The target is a STAS domain-containing protein from Actinomadura.

Target sequence: MTASPSALPLGPRLRVDMAAAGPWIVIELFGELDLATVPALMEQAETAIAMTGAPWLALDLSQVSFCDSSGLNAFIRLWKHLRKVRGELALLRPHRRVFNLLERTGLDGVMQICDTLPA

Starting minibinder: MTKEEQKEVLRIAKKEFYIGANILDRAMDEKENSKSPEERKELEKIIDKLSAFIKAVLKLMLKYDD

Predicted structure:
Amino acid sequence: MTASPSALPLGPRLRVDMAAAGPWIVIELFGELDLATVPALMEQAETAIAMTGAPWLALDLSQVSFCDSSGLNAFIRLWKHLRKVRGELALLRPHRRVFNLLERTGLDGVMQICDTLPA
Amino acid sequence: MTKEEQKEVLRIAKKEFYIGANILDRAMDEKENSKSPEERKELEKIIDKLSAFIKAVLKLMLKYDD
Repeated sequence: MTASPSALPLGPRLRVDMAAAGPWIVIELFGELDLATVPALMEQAETAIAMTGAPWLALDLSQVSFCDSSGLNAFIRLWKHLRKVRGELALLRPHRRVFNLLERTGLDGVMQICDTLPA
Repeated sequence: MTKEEQKEVLRIAKKEFYIGANILDRAMDEKENSKSPEERKELEKIIDKLSAFIKAVLKLMLKYDD
């Protein structure tokens, strides 16, 4: 029944990778989004915006196991920045729990939440 | 409203959204872990009211964001 928690990989609680999908720059997130880890997301996302100017930016949430209000705040901050520079923000494939939080807070009416990136 | 009043409303709204979203998330977690159908039903009522409040706060926050 029980797995051995002592065998879990050690390392940062959030890993951030960059990829491309057509016109989209995809930020792939692995782990947890909370007060301690949000700065790693913001650094990568803000760098991508600075380098491209008006990007279509997607946050791939499919490997995000936890997201609290700090994570939601990060999404709002990125959405505001992208709106200002006439870019786009999409949230990809959040788990049921994260999607429910987005829905219950109303962010599903503010930013795109999708399973596949629109063209 | 004056610009100063708008800034104060925005500050309060951001604070209320952050706190409210944390409370909402914890209530949702409590409901998920509850083994009592009656407790889950009461938590859903609370979650619905919190959700409505937080959505209103979000709308206010976005209205005054510059």

All structures and binding effects here come from computation, not from measurement.

## Mutant 1: K55->F and L58->E

Both positions are on the binder's second helix, where K55 lies against the target's R104 and G106, and L58 against its G106 and L107. For this variant, we'd expect binding to be much weaker than the starting design's. No reliable bound structure emerges. Putting a charge beside greasy L107 is a plausible cause, though F55 may share the blame.

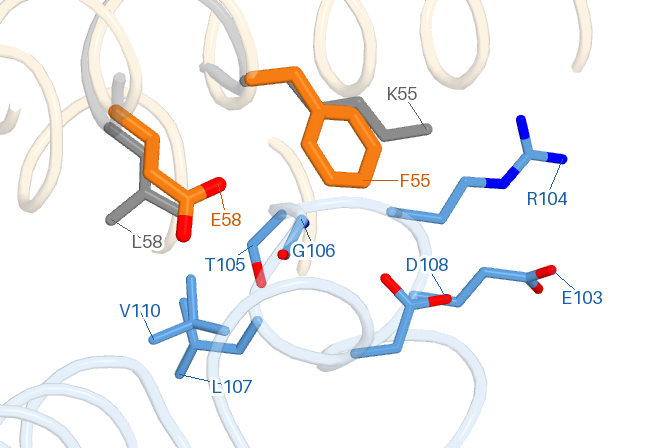
L58->E and K55->F laid onto the starting pose near target R104, G106 and L107, with old side chains gray, new ones orange and target residues blue. Throughout, dashed lines are the polar contacts of just the one model drawn; only those that persist from model to model count as bonds in the text.

## Mutant 2: K14->V and L58->Y

K14, on the binder's first helix, sits near a like charge, the target's K80, while L58 covers G106 and L107. Under these changes, predicted binding is far worse. Again the model cannot place the binder with confidence. Removing a repulsion ought to help, so I suspect tyrosine is too bulky for the leucine's spot.

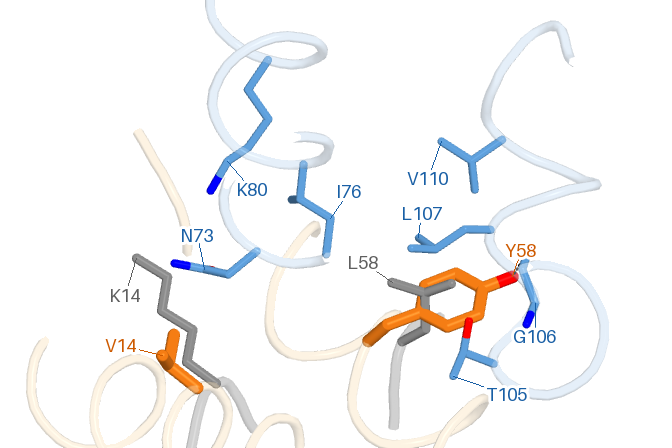
L58->Y and K14->V, with target I76, K80, G106 and L107.

## Mutant 3: L24->K and I54->T

L24 on the first helix rests on the target's R104, and I54 on the second rests on its T105. Predicted call: greatly reduces binding. There is no trustworthy pose to inspect. Lysine brings a positive charge toward an arginine and threonine gives up hydrophobic surface, and either could hurt.

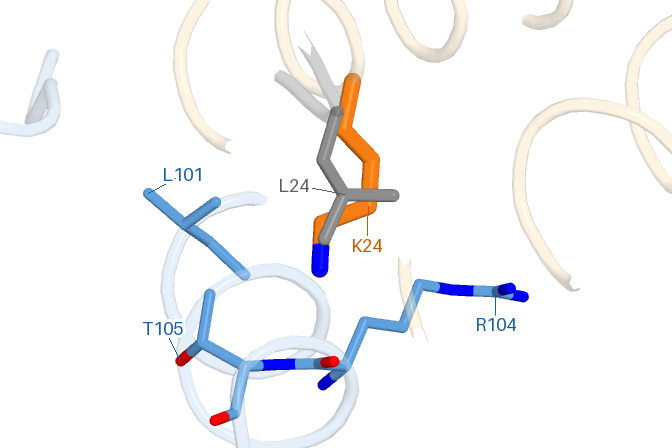
L24->K beside target L101, R104 and T105.

## Mutant 4: N22->M and L62->I

Binder N22 hydrogen-bonds to the target's S69, and L62, late in the second helix, touches its W79 and V110. We'd expect this variant to bind more strongly than the running best, so both changes carry forward.

M22 only grazes S69, and I62 keeps W79 but loses V110. The binder's C-terminal end rearranges around the target's K80: M61 and Y64 make backbone hydrogen bonds to it, D66 takes over the salt bridge from D65, and K14 is no longer close. That may explain the gain, although neither change is tested alone.

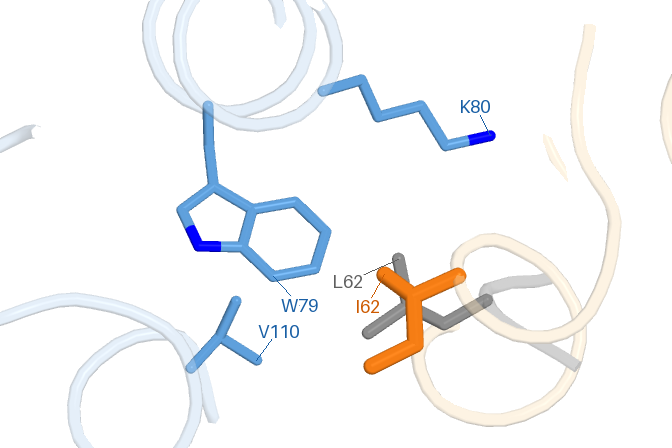
L62->I with target W79, K80 and V110.

## Mutant 5: F17->V and D29->Q

On the first helix, F17 nestles among the target's I76, T105 and L107, and D29 forms a salt bridge with its R97. Under this pair, modelled binding is much worse. Q29 still hydrogen-bonds to R97, but V17 makes no lasting contact, and binder M61 loses I76 and K80. Valine is probably too short to fill the ring's hydrophobic site.

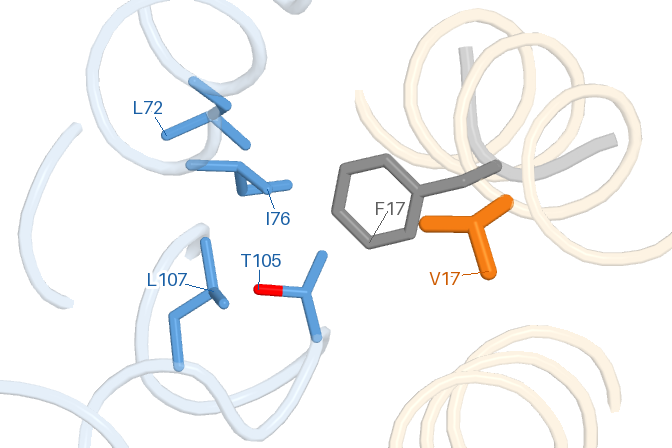
F17->V facing target L72, I76, T105 and L107.

## Mutant 6: E44->L and D65->G

E44 on the second helix pairs with the target's R104, and D65 in the binder's tail now pairs with its R83. Predicted call: reduces binding. Both salt bridges go, L44 hardly reaches R104, and binder Y64 and D66 let go of K80. Losing acids opposite these basic residues is the likely cost, perhaps along with a floppier tail.

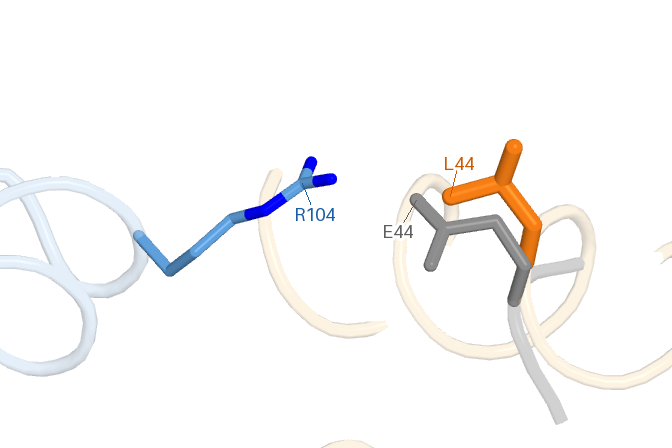
E44->L next to target R104.

## Mutant 7: D29->N and E32->A

Binder D29 is salt-bridged to the target's R97, while E32 only brushes its R96 and R97. For this variant, we'd expect binding on par with the running best's. N29 hydrogen-bonds to R97, and A32 has no consistent partner. A neutral polar group seems sufficient at this edge.

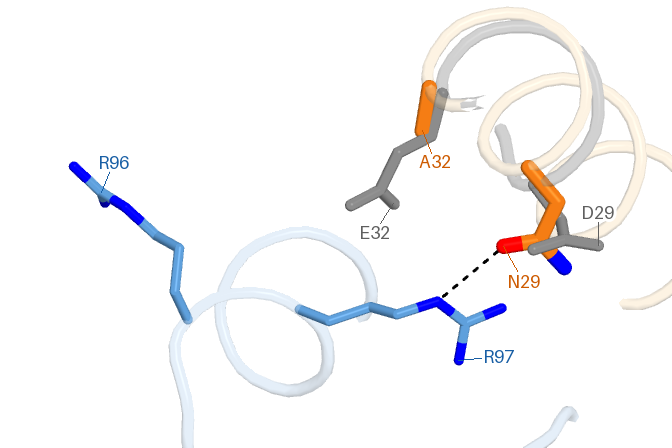
D29->N and E32->A near target R96 and R97.

## Mutant 8: D29->N and K55->R

D29 again gives up its pairing with the target's R97, and the other change replaces K55, which lies along R104, T105 and G106. Predicted binding is essentially unaffected. N29 hydrogen-bonds to R97, while R55 stays on G106 and hydrogen-bonds to the backbone of the target's E103 and R104. Arginine is long, flexible and positive like lysine, which probably makes it an even trade.

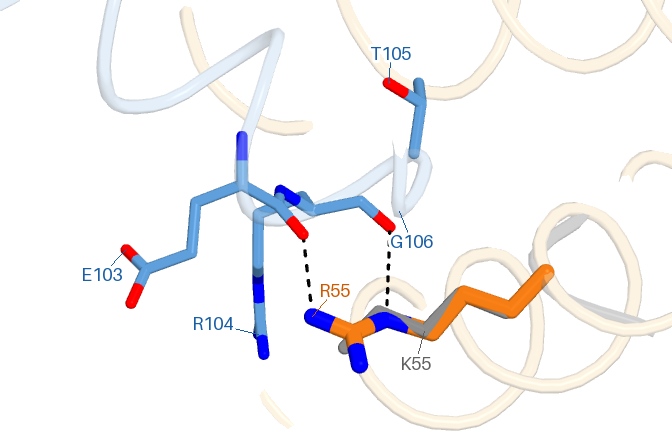
K55->R along target E103, R104, T105 and G106.

## Mutant 9: Y18->K and D25->N

On the first helix, Y18 both rests on and hydrogen-bonds with the target's S69 and S70. D25 pairs with its R97 and touches L101. Predicted call: does little to binding. K18 barely reaches the serines, but N25 keeps L101 and hydrogen-bonds to R97 and the backbone of the target's C67. Those bonds may offset the losses, or the tyrosine may simply contribute little.

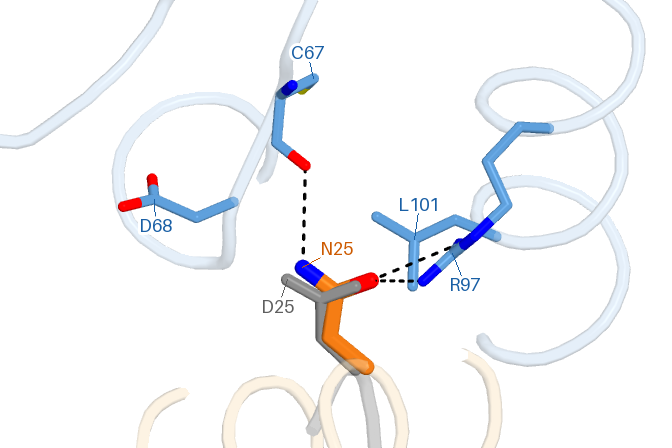
D25->N among target C67, D68, R97 and L101.

## Mutant 10: Y18->F and K55->Y

Binder Y18 sits on the target's S69 and S70, and K55 runs along R104 to G106. We'd expect far weaker binding than the running best's. F18 keeps the serines and adds N73 but loses the hydrogen bonds, Y55 retains only G106, and the K80 bonds gained in mutant 4 disappear. Since position 18 tolerates lysine in mutant 9, I lean toward the ring at 55 as the problem, which would also fit mutant 1.

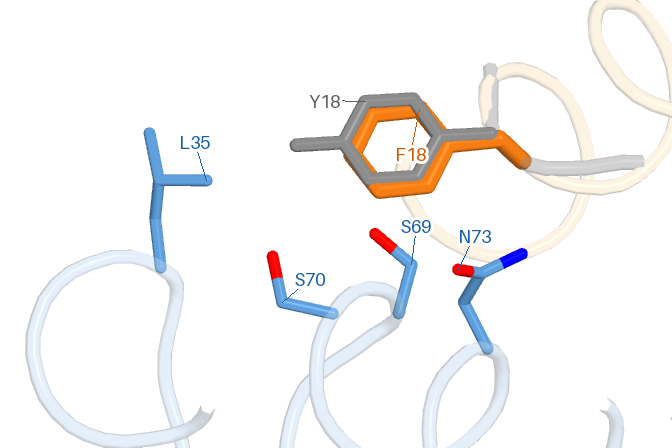
Y18->F with target L35, S69, S70 and N73.

## Mutant 11: A21->S and M22->K

Binder A21 sits against the target's S69, which M22 only skims. Under these changes, computed binding stays about the same, and so do the contacts. Serine is presumably small enough to stand in for alanine, and lysine engages S69 no more than methionine does.

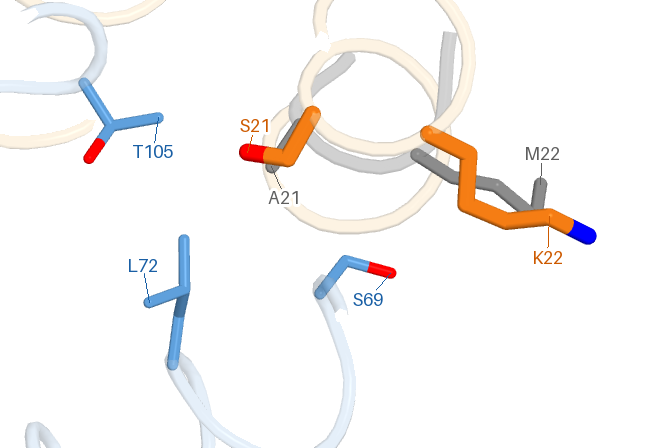
A21->S and M22->K near target S69, L72 and T105.

## Mutant 12: F17->I and I54->Y

Binder F17 occupies the site formed by the target's I76, T105 and L107, and I54 also touches T105. Predicted call: sharply reduces binding. Y54 keeps T105, but I17 merely brushes N73, and binder Y18 slides from the serines to N73. As with valine, a branched aliphatic side chain seems unable to replace the ring, though the bulk of Y54 could contribute.

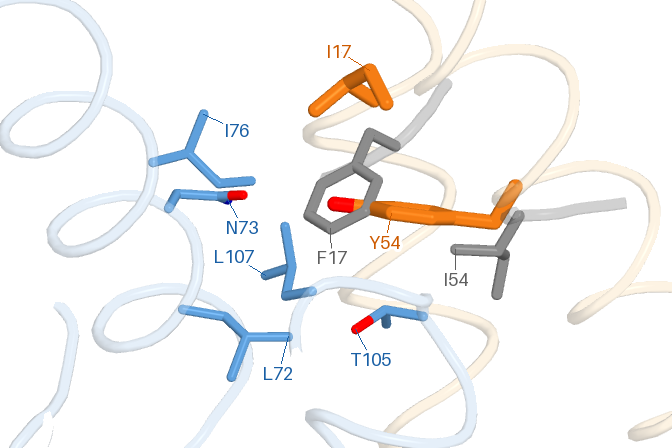
F17->I and I54->Y with target N73, I76, T105 and L107.

## Mutant 13: F17->W and D25->T

F17 contacts the target's I76, T105 and L107, while D25 contacts its R97 and L101. For this variant, we'd expect binding to be weaker than the running best's. W17 keeps the phenylalanine's partners and adds L72 and N73, but binder Y18 loses S70 and A21 loses S69. T25 keeps only L101. The larger ring may nudge the helix off the serines, and the lost salt bridge may or may not matter.

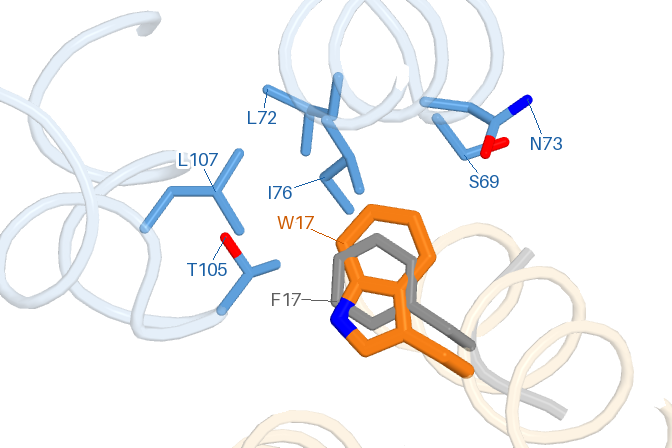
F17->W among target L72, N73, I76, T105 and L107.

## Mutant 14: Y18->M and M22->D

Binder Y18 lies over the target's S69 and S70, and M22 makes only glancing contact with S69. Under this pair, predicted binding is better, and both changes join the running best.

M18 keeps the backbone hydrogen bond to S69 and spreads over S69, S70 and N73. D22 hydrogen-bonds to both the side chain and backbone of S69, despite the like charge of the target's D68 nearby. A short acceptor plausibly suits this serine, with flexible methionine fitting alongside, but the credit can't be divided.

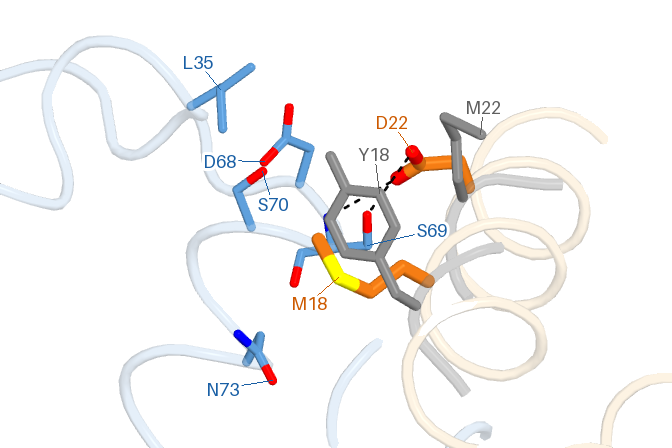
Y18->M and M22->D with target D68, S69, S70 and N73.

## Mutant 15: E32->D and I62->Q

In the new running best, E32 forms a salt bridge with the target's R96, and I62 leans on its W79. Predicted call: reduces binding. D32 loses its partner, while Q62 stays on W79 and adds a backbone hydrogen bond to R83. Aspartate is probably too short to reach, and a polar amide may suit the tryptophan less well than isoleucine.

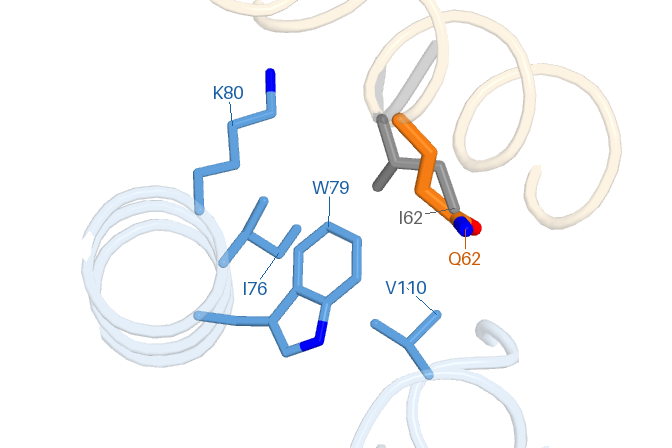
I62->Q with target I76, W79, K80 and V110.

## Mutant 16: L10->G and A21->K

On the first helix, L10 just grazes the target's K80, and A21 lightly touches its S69, L72, L101 and T105. We'd expect much weaker binding than the running best's. G10 makes no sustained contact. K21 presses on S69 and L72 and hydrogen-bonds to the S69 backbone, while binder M18 loses S69 and F17 loses L72. Lysine likely crowds a tight space, and glycine may also destabilize the helix.

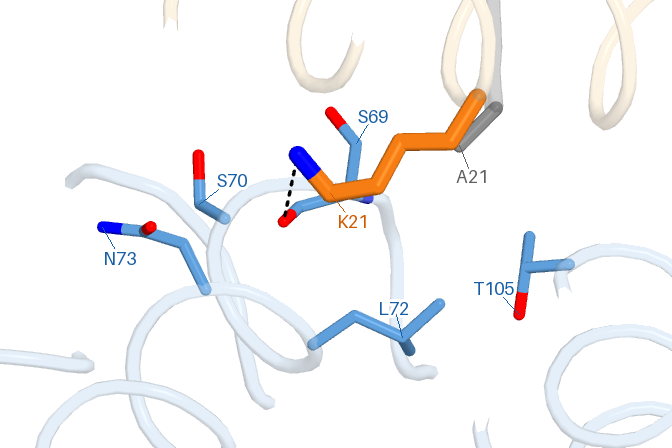
A21->K among target S69, S70, L72, N73 and T105.

## Mutant 17: D25->V and D65->P

Binder D25 pairs with the target's R97 and touches L101, while D65 pairs with its R83 and touches K84. Under these changes, modelled binding is roughly unchanged. P65 no longer holds the target, but V25 settles against its F66 and L101, and binder L24 also reaches L101. Hydrophobic contact may make up for the lost charges. It also suggests that F17->W and E44->L matter more than their partners in mutants 13 and 6.

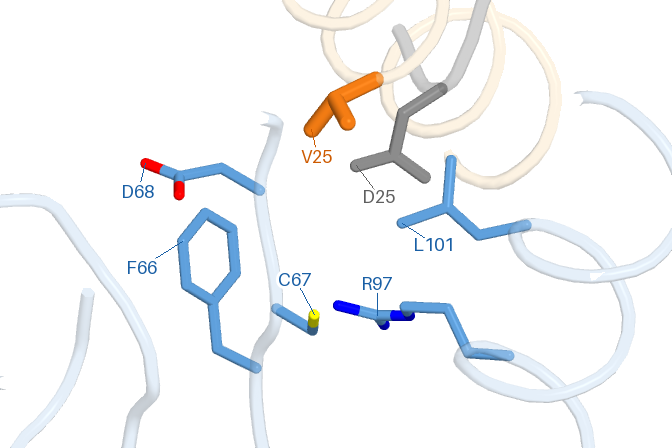
D25->V with target F66, R97 and L101.

## The final design

Mutant 14 is the best overall, with better predicted binding than the start. It differs from the start by Y18->M, N22->D and L62->I.

Final sequence: MTKEEQKEVLRIAKKEFMIGADILDRAMDEKENSKSPEERKELEKIIDKLSAFIKAVLKLMIKYDD

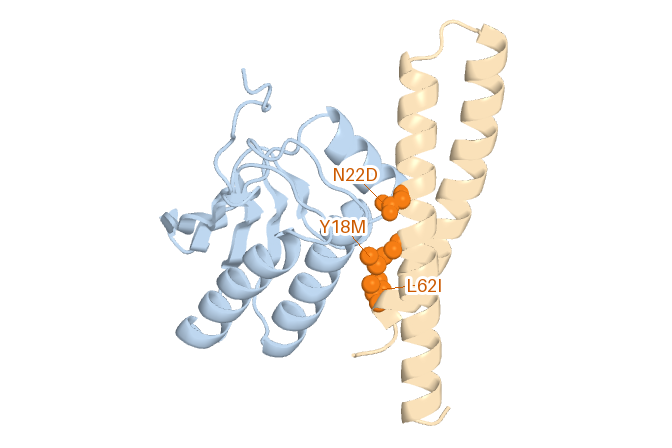
The final complex, with the target pale blue, the binder pale orange and side chains that differ from the start as orange spheres.

## What this target wants

Every mutant has two changes, so preferences at single positions are inferences. The predictions favor a hydrophobic center, with binder F17 in the target's L72, I76, T105 and L107 site, L58 over G106 and L107, and L24 and I54 against R104 and T105. I62 suits the neighboring W79. Around the target's S69, they favor a small residue at 21 and the combination of M18 with a hydrogen-bonding D22.

The target's rim is basic, and the favored design meets it with acids: E44 and D48 at R104, E32 at R96, and D66 at K80. The acids at 25, 29 and 65 look more negotiable, and position 55 accepts lysine or arginine.

Avoid what appears in the mutants predicted to bind worse: smaller or larger residues at 17, a charge or large ring at 58, aromatics at 55, lysine at 21 or 24, threonine or tyrosine at 54, glutamine at 62, leucine at 44, and glycine within the first helix.